# A helical minibinder against an Emticicia response regulator

A phenylalanine at the start of a helix marks the binding site on this target, a response regulator from Emticicia. A neighbouring helix supplies an isoleucine and a run of acidic side chains.

Target sequence: MHVSLNVVLAEDDKDYQDIFNNALEEVNIPTTLTVVSDGYELMKTLRSPNAPNYNIVILDINMPKKNGIECLKEIRKDQALSSTFSVILTSSQDPLIKESAYQAGANLFLTKPINFNEYVETIRTILTSDWRMNLPIFF

Starting binder: SEEEDEALLEILNILILEVLPRRGRRLRRKIAAGTATPEERATLAADRERMDAAMRMYKAVARRMRRRQ

In silico complex, binder last:
Amino acid sequence: MHVSLNVVLAEDDKDYQDIFNNALEEVNIPTTLTVVSDGYELMKTLRSPNAPNYNIVILDINMPKKNGIECLKEIRKDQALSSTFSVILTSSQDPLIKESAYQAGANLFLTKPINFNEYVETIRTILTSDWRMNLPIFF
Amino acid sequence: SEEEDEALLEILNILILEVLPRRGRRLRRKIAAGTATPEERATLAADRERMDAAMRMYKAVARRMRRRQ
């Protein structure tokens, strides 16, 4: 059981890192955010001997060294990481890229919102779902 | 007024999500290529402060509008 979510954001654009962090502050859910700027750094972070169990990995596709789709494929092949809840959050609207992301094993594919309040609500949705359990939700 | 707050949020959305990130990306590419001028490096630093201020203002306006509802 955990009290705070361990989340990794892989995003090379400093401004989108700042937007994400500011939107996360508005969500008011206890979260430990780790930010990495490329796919190589992401895989090194996820494989670190001292890495916490990350609940959620959020990937931009367009990153230097190793793109988000390539990272997702590696995550799904890694025995220790293969079940990690993985979200693609990207500026791309290309339906072929969306299909490729799901084929690579994405749990969600989301387009970066053009409204800051939508950005906040997108993050809230990602963090409030019972993705870890993958169980039906009773209402 | 509510109309003024809505117009400000629209301006701030454009600034936060389009104008500053587009300029930031362009300037960072120039820095990486070694072609950025001192003025361009200073603009990038100033834009970081502009982004912080714009997000603070966005949050304040959005909170004010929520309180009216």

The structures here are computed, and every gain or loss in binding is a prediction rather than a measurement.

The binder has two helices. The first lays Leu17 against the target's Ile19 and the loop leading into its Phe116, while the second sets Met55 and Lys59 near the target's Asn22. Each design is built on, and compared with, the best so far: the incumbent. Changed residues always belong to the binder.

## The centre of the interface and its rim

Changing Leu20 to Tyr gives a predicted gain. Both side chains only graze the target's Asp15, so the contacts do not explain the difference. This design becomes the incumbent.

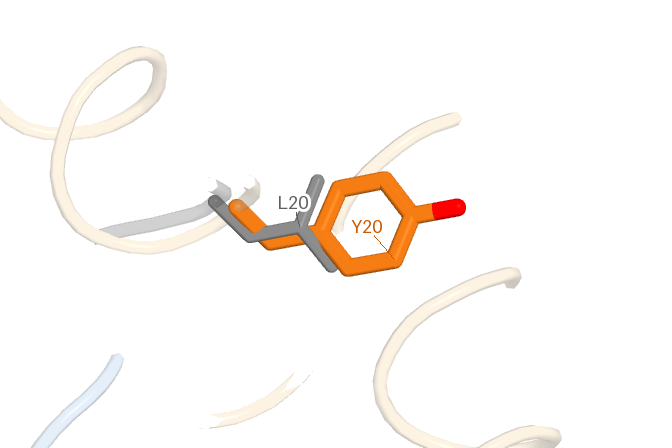
Leu20 to Tyr, with no target residue near enough to draw; close-ups show old side chains in gray, new ones in orange and target residues in blue. These views use one predicted model apiece and draw its polar contacts as dashes; the description keeps to bonds found in a majority of the models.

Leu17 to Lys, Asp52 to Lys and Met55 to Ala together bring a large predicted loss, and the binder has no reliable placement. Leu17 and Met55 both lean on the target's Ile19 in the incumbent, whereas Asp52 has no lasting partner. Charging one nonpolar side chain and shortening the other plausibly strips the hydrophobic centre. Like every losing design, this one is set aside.

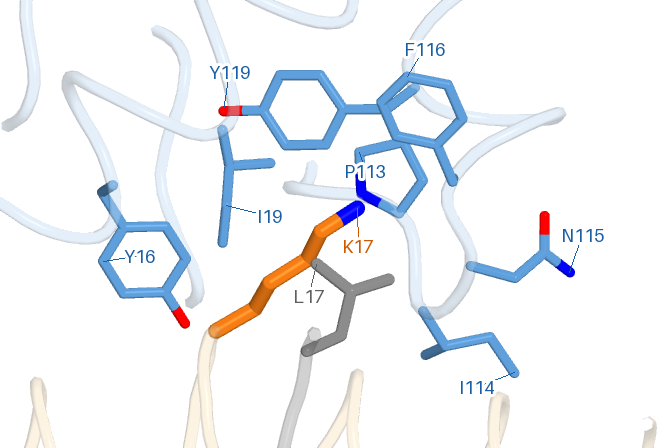
Leu17 to Lys, with the target's Ile19, Ile114 and Asn115.

The combination of Leu17 to Arg, Asp52 to Glu and Arg63 to Ala also produces a large predicted loss, with no dependable complex. Again a charge replaces the leucine beside the target's Ile19 and Ile114, where burying it would be costly. The salt bridge from Arg63 to the target's Glu26 is removed too, so the blame cannot be assigned.

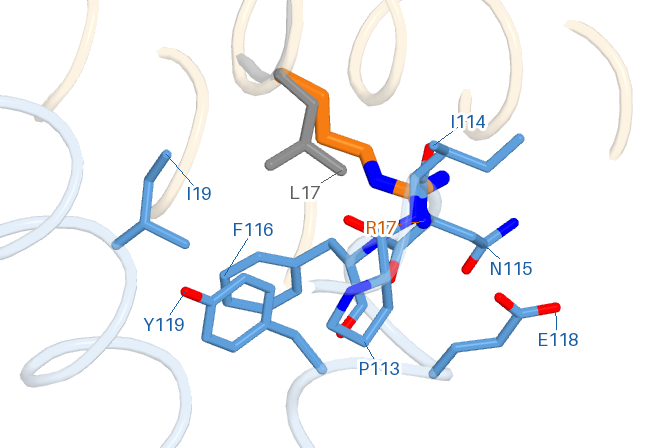
Leu17 to Arg, laid onto the earlier pose, with the target's Ile19, Ile114 and Asn115.

With Ile16 to Tyr, Pro21 to Asn and Lys59 to His, the predicted loss is large and the docking uncertain. Ile16 and Pro21 ordinarily rest on the target's Ile19 and Asp15, respectively. Lys59 hydrogen-bonds to its Asn22 and pairs with its Glu25, a role that histidine, shorter and mostly neutral, is unlikely to fill.

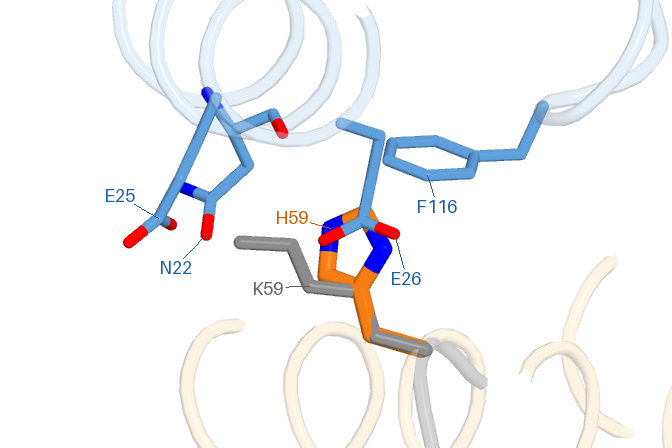
Lys59 to His, laid onto the earlier pose, with the target's Asn22, Glu25, Glu26 and Phe116.

Gly24 to Tyr with Arg66 to Tyr yields a large predicted loss, leaving the binder's position unresolved. The original residues merely brush the target's Asp15 and Glu26, respectively. A ring may not fit where glycine sat, or the positive charge may be missed; such faint contacts cannot tell us.

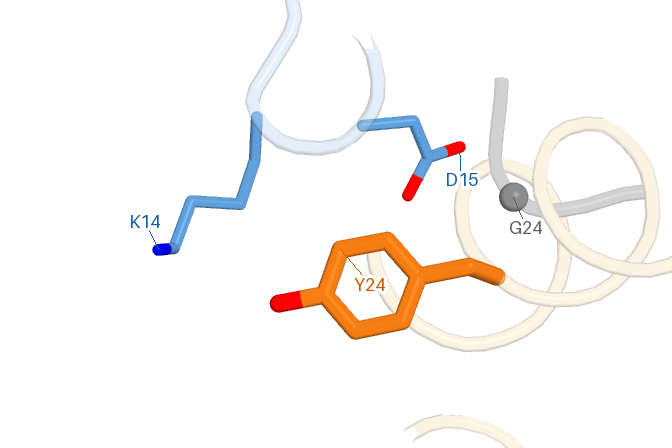
Gly24 to Tyr, with the target's Lys14 and Asp15.

## Around the target's Ile19 and Phe116

Leu17 to Phe, paired with Arg63 to Gln, gives a predicted gain. Phenylalanine keeps the leucine's contacts with the target's Ile19, Ile114 and Asn115 and also reaches its Phe116 and Tyr119. Gln63 gives up the salt bridge to the target's Glu26. Fuller nonpolar packing is the likelier source of the gain, although neither change is tested alone. Both pass into the new incumbent.

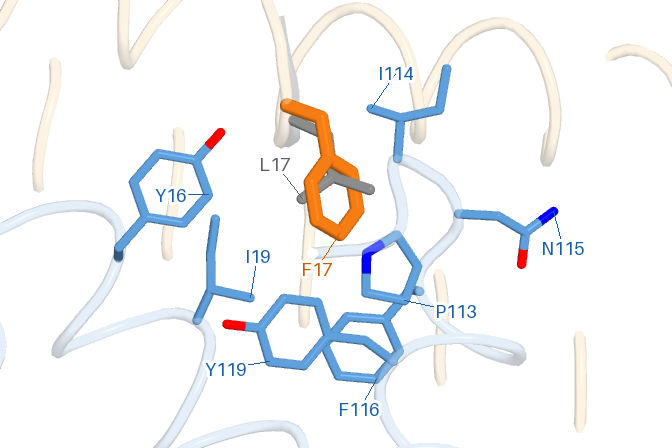
Leu17 to Phe, with the target's Ile19, Ile114, Asn115, Phe116 and Tyr119.

A design combining Asn13 to Ser, Leu27 to Arg and Met55 to Leu shows a predicted loss. Asn13 lies against the target's Asn115 and hydrogen-bonds to the backbone of its Phe116; the shorter serine hardly reaches that segment. Leu55 keeps the target's Asn22 and Phe116 but lets go of Asp18 and Ile19, and position 27 stays out of contact.

Elsewhere, Phe17 and Pro21 pick up the target's Tyr16 and Arg48 pairs with its Asp15, while Lys59 loses a hydrogen bond to the backbone of its Asn22. Evidently, new contacts need not mean a better design.

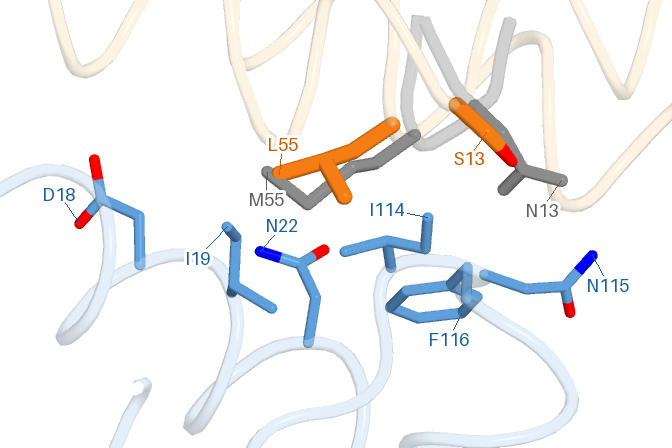
Met55 to Leu and Asn13 to Ser, with the target's Asp18, Ile19, Asn22, Asn115 and Phe116.

Changing Phe17 to Trp and Lys59 to Pro leads to a large predicted loss. The binder docks differently, and neither new residue holds a contact with the target. Tryptophan may be too bulky for the space phenylalanine fills, while proline removes the lysine's polar network and tends to break a helix. Either could displace the binder.

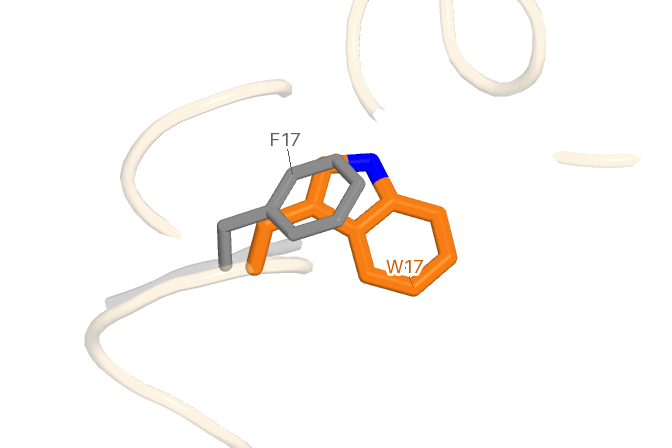
Phe17 to Trp, with the old binder laid onto the new pose and no target residue near enough to draw.

## The flanks of the binding face

On its own, Leu9 to Asn gives a predicted loss. Neither residue stays in touch with the target, so the interface offers no explanation. Asparagine favors helices less than leucine does and may weaken the binder's first helix.

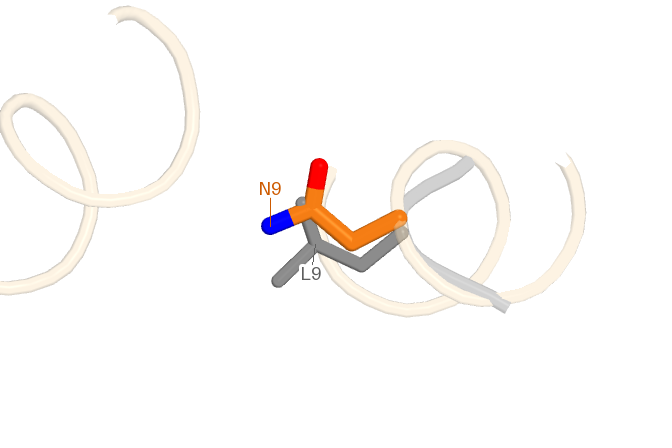
Leu9 to Asn, with no target residue near enough to draw.

For Tyr20 to Arg with Arg48 to Asn, the result is a large predicted loss. Position 20 still only skims the target's Asp15, but Asn48 cannot keep the salt bridge to its Asp18. Met55 also leaves the target's Phe116, and Lys59 loses its bond to the backbone of the target's Asn22. The missing charge pair is a plausible cause, though this design also undoes the favorable tyrosine.

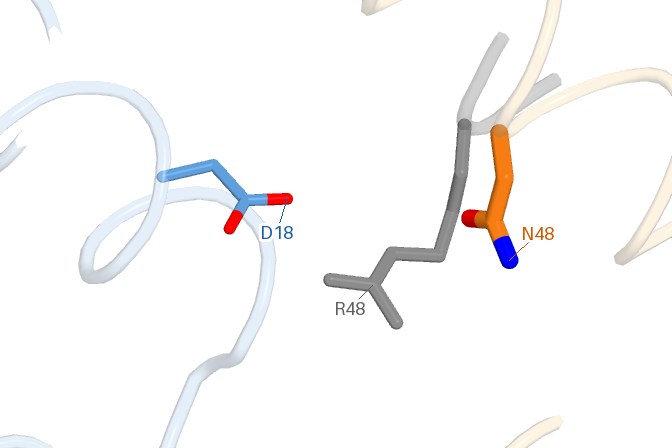
Arg48 to Asn, with the target's Asp18.

Leu9 to Asn, Asn13 to Ser and Leu27 to Arg together incur a large predicted loss, with no trustworthy arrangement of the two chains. Of the original residues, only Asn13 engages the target steadily. Losing its hydrogen bond may compound the cost already seen at position 9.

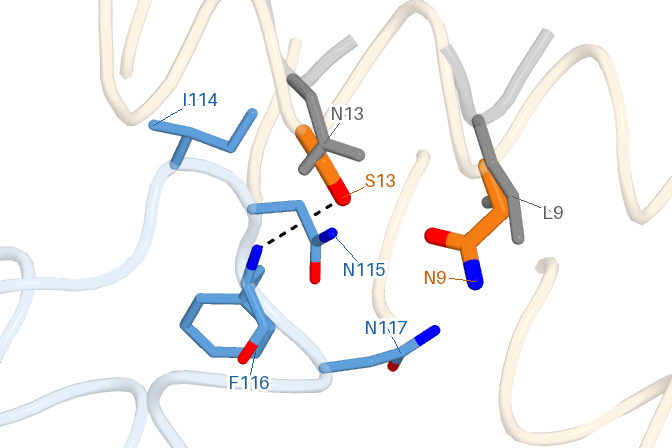
Asn13 to Ser and Leu9 to Asn, with the target's Ile114, Asn115, Phe116 and Asn117.

## The acidic helix and the neighbouring loops

Met55 to Arg alone causes a large predicted loss, and no convincing complex forms. Methionine lies among the target's Asp18, Ile19, Asn22 and Phe116. Arginine might seem suited to the aspartate, but its charge would sit close to nonpolar side chains. The inference is that this position needs hydrophobic packing despite the acid nearby.

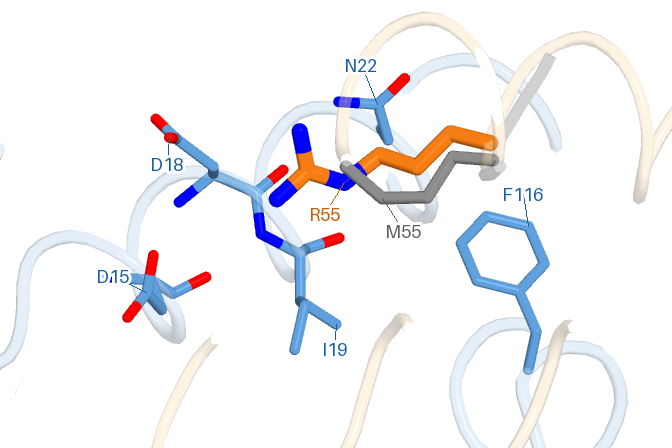
Met55 to Arg, laid onto the earlier pose, with the target's Asp18, Ile19, Asn22 and Phe116.

A large predicted loss follows Arg28 to Glu, with the binder no longer reliably placed. Arg28 forms salt bridges to the target's Asp13 and Asp15 and rests against its Lys14. Glutamate presumably turns the attraction to those aspartates into repulsion.

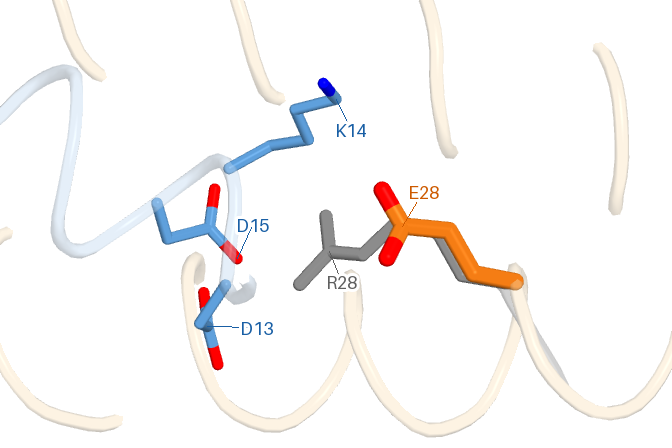
Arg28 to Glu, laid onto the earlier pose, with the target's Asp13, Lys14 and Asp15.

Asn13 to Ser, now by itself, gives a large predicted loss and an uncertain binding position. Serine is probably too short to replace the amide's hydrogen bond to the backbone of the target's Phe116. This suggests a cause for both earlier losses involving Ser13, though the contacts do not settle why one was milder.

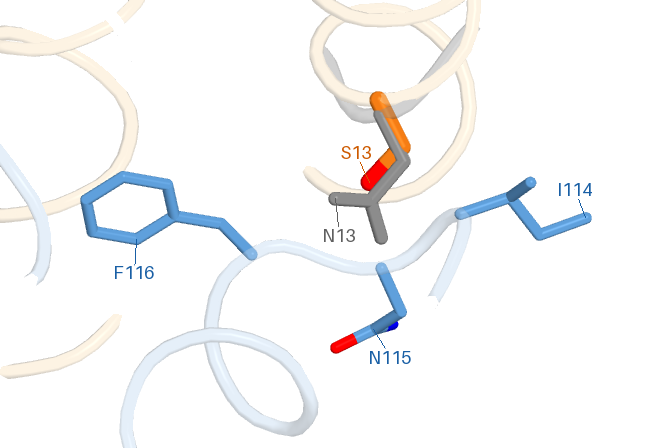
Asn13 to Ser, with the target's Ile114, Asn115 and Phe116.

Pro21 to Tyr with Lys59 to Gln registers a large predicted loss, without a credible docking. Tyrosine adds bulk where proline meets the target's Asp15. Glutamine can hydrogen-bond but cannot reproduce the lysine's salt bridges to the target's Glu25 and Glu26. Every replacement of Lys59 has fared badly, though always alongside other changes.

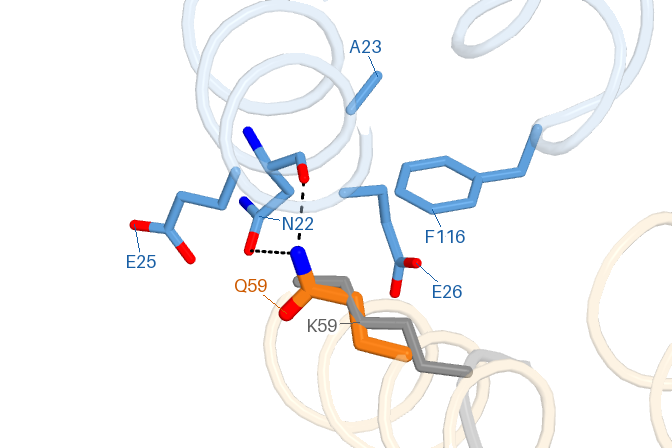
Lys59 to Gln, with the target's Asn22, Glu25, Glu26 and Phe116.

Leu27 to Arg, Glu40 to Asp and Met55 to Leu together deliver a predicted gain. Positions 27 and 40 have no lasting target contact before or after. Leu55 stays against the target's Asp18, Asn22 and Phe116, giving up Ile19. Arg48 adds a salt bridge to the target's Asp15, while Lys59 loses its bond to the backbone of the target's Asn22. No single change can take the credit, but Arg27 and Leu55 also appeared in a losing design, which points further to Ser13 as the problem there. This design becomes the incumbent.

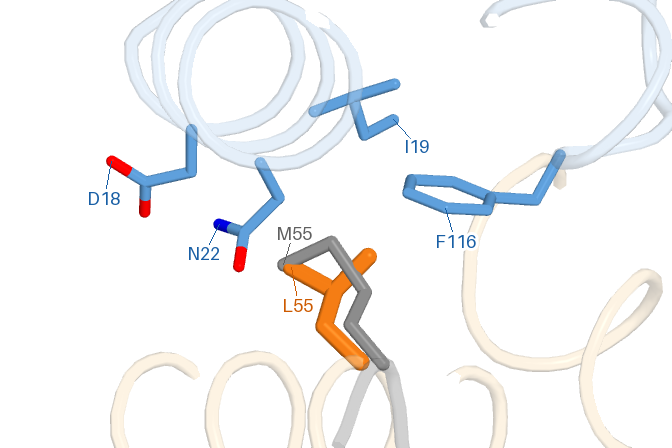
Met55 to Leu, with the target's Asp18, Ile19, Asn22 and Phe116.

## The whole interface

That last incumbent is the best design overall, with a confidently modelled interface and a large predicted gain over the start. It carries Phe17, Tyr20, Arg27, Asp40, Leu55 and Gln63.

Final binder: SEEEDEALLEILNILIFEVYPRRGRRRRRKIAAGTATPEDRATLAADRERMDAALRMYKAVAQRMRRRQ

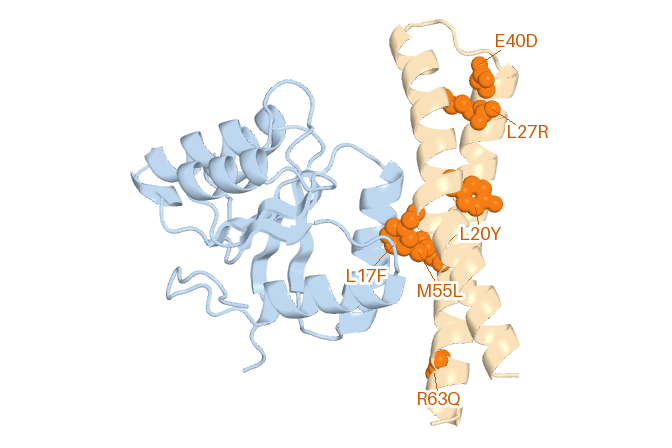
The final complex, with the target pale blue, the binder pale orange and side chains that differ from the start as orange spheres.

The predictions favor a nonpolar centre over the target's Ile19 and Phe116: phenylalanine at binder position 17 and leucine or methionine at 55, with Ile16, Met51 and Tyr58 alongside. Beside that centre, they favor Asn13 for its hydrogen bond to the target's backbone.

Around the rim, they favor positive side chains facing the target's acids. The case is clearest for Arg28 against the target's Asp13 and Asp15, and less direct for Arg48 against its Asp15 and Asp18 and for Lys59 against its Asn22 and Glu25. The salt bridge from position 63 appears dispensable. Tyr20 and Leu9 are worth keeping despite having little or no target contact.

The predictions disfavor arginine at 55, an acid at 28 and serine at 13. Combined changes also caution against charge or tryptophan at 17, added bulk at 21 or 24, and proline at 59.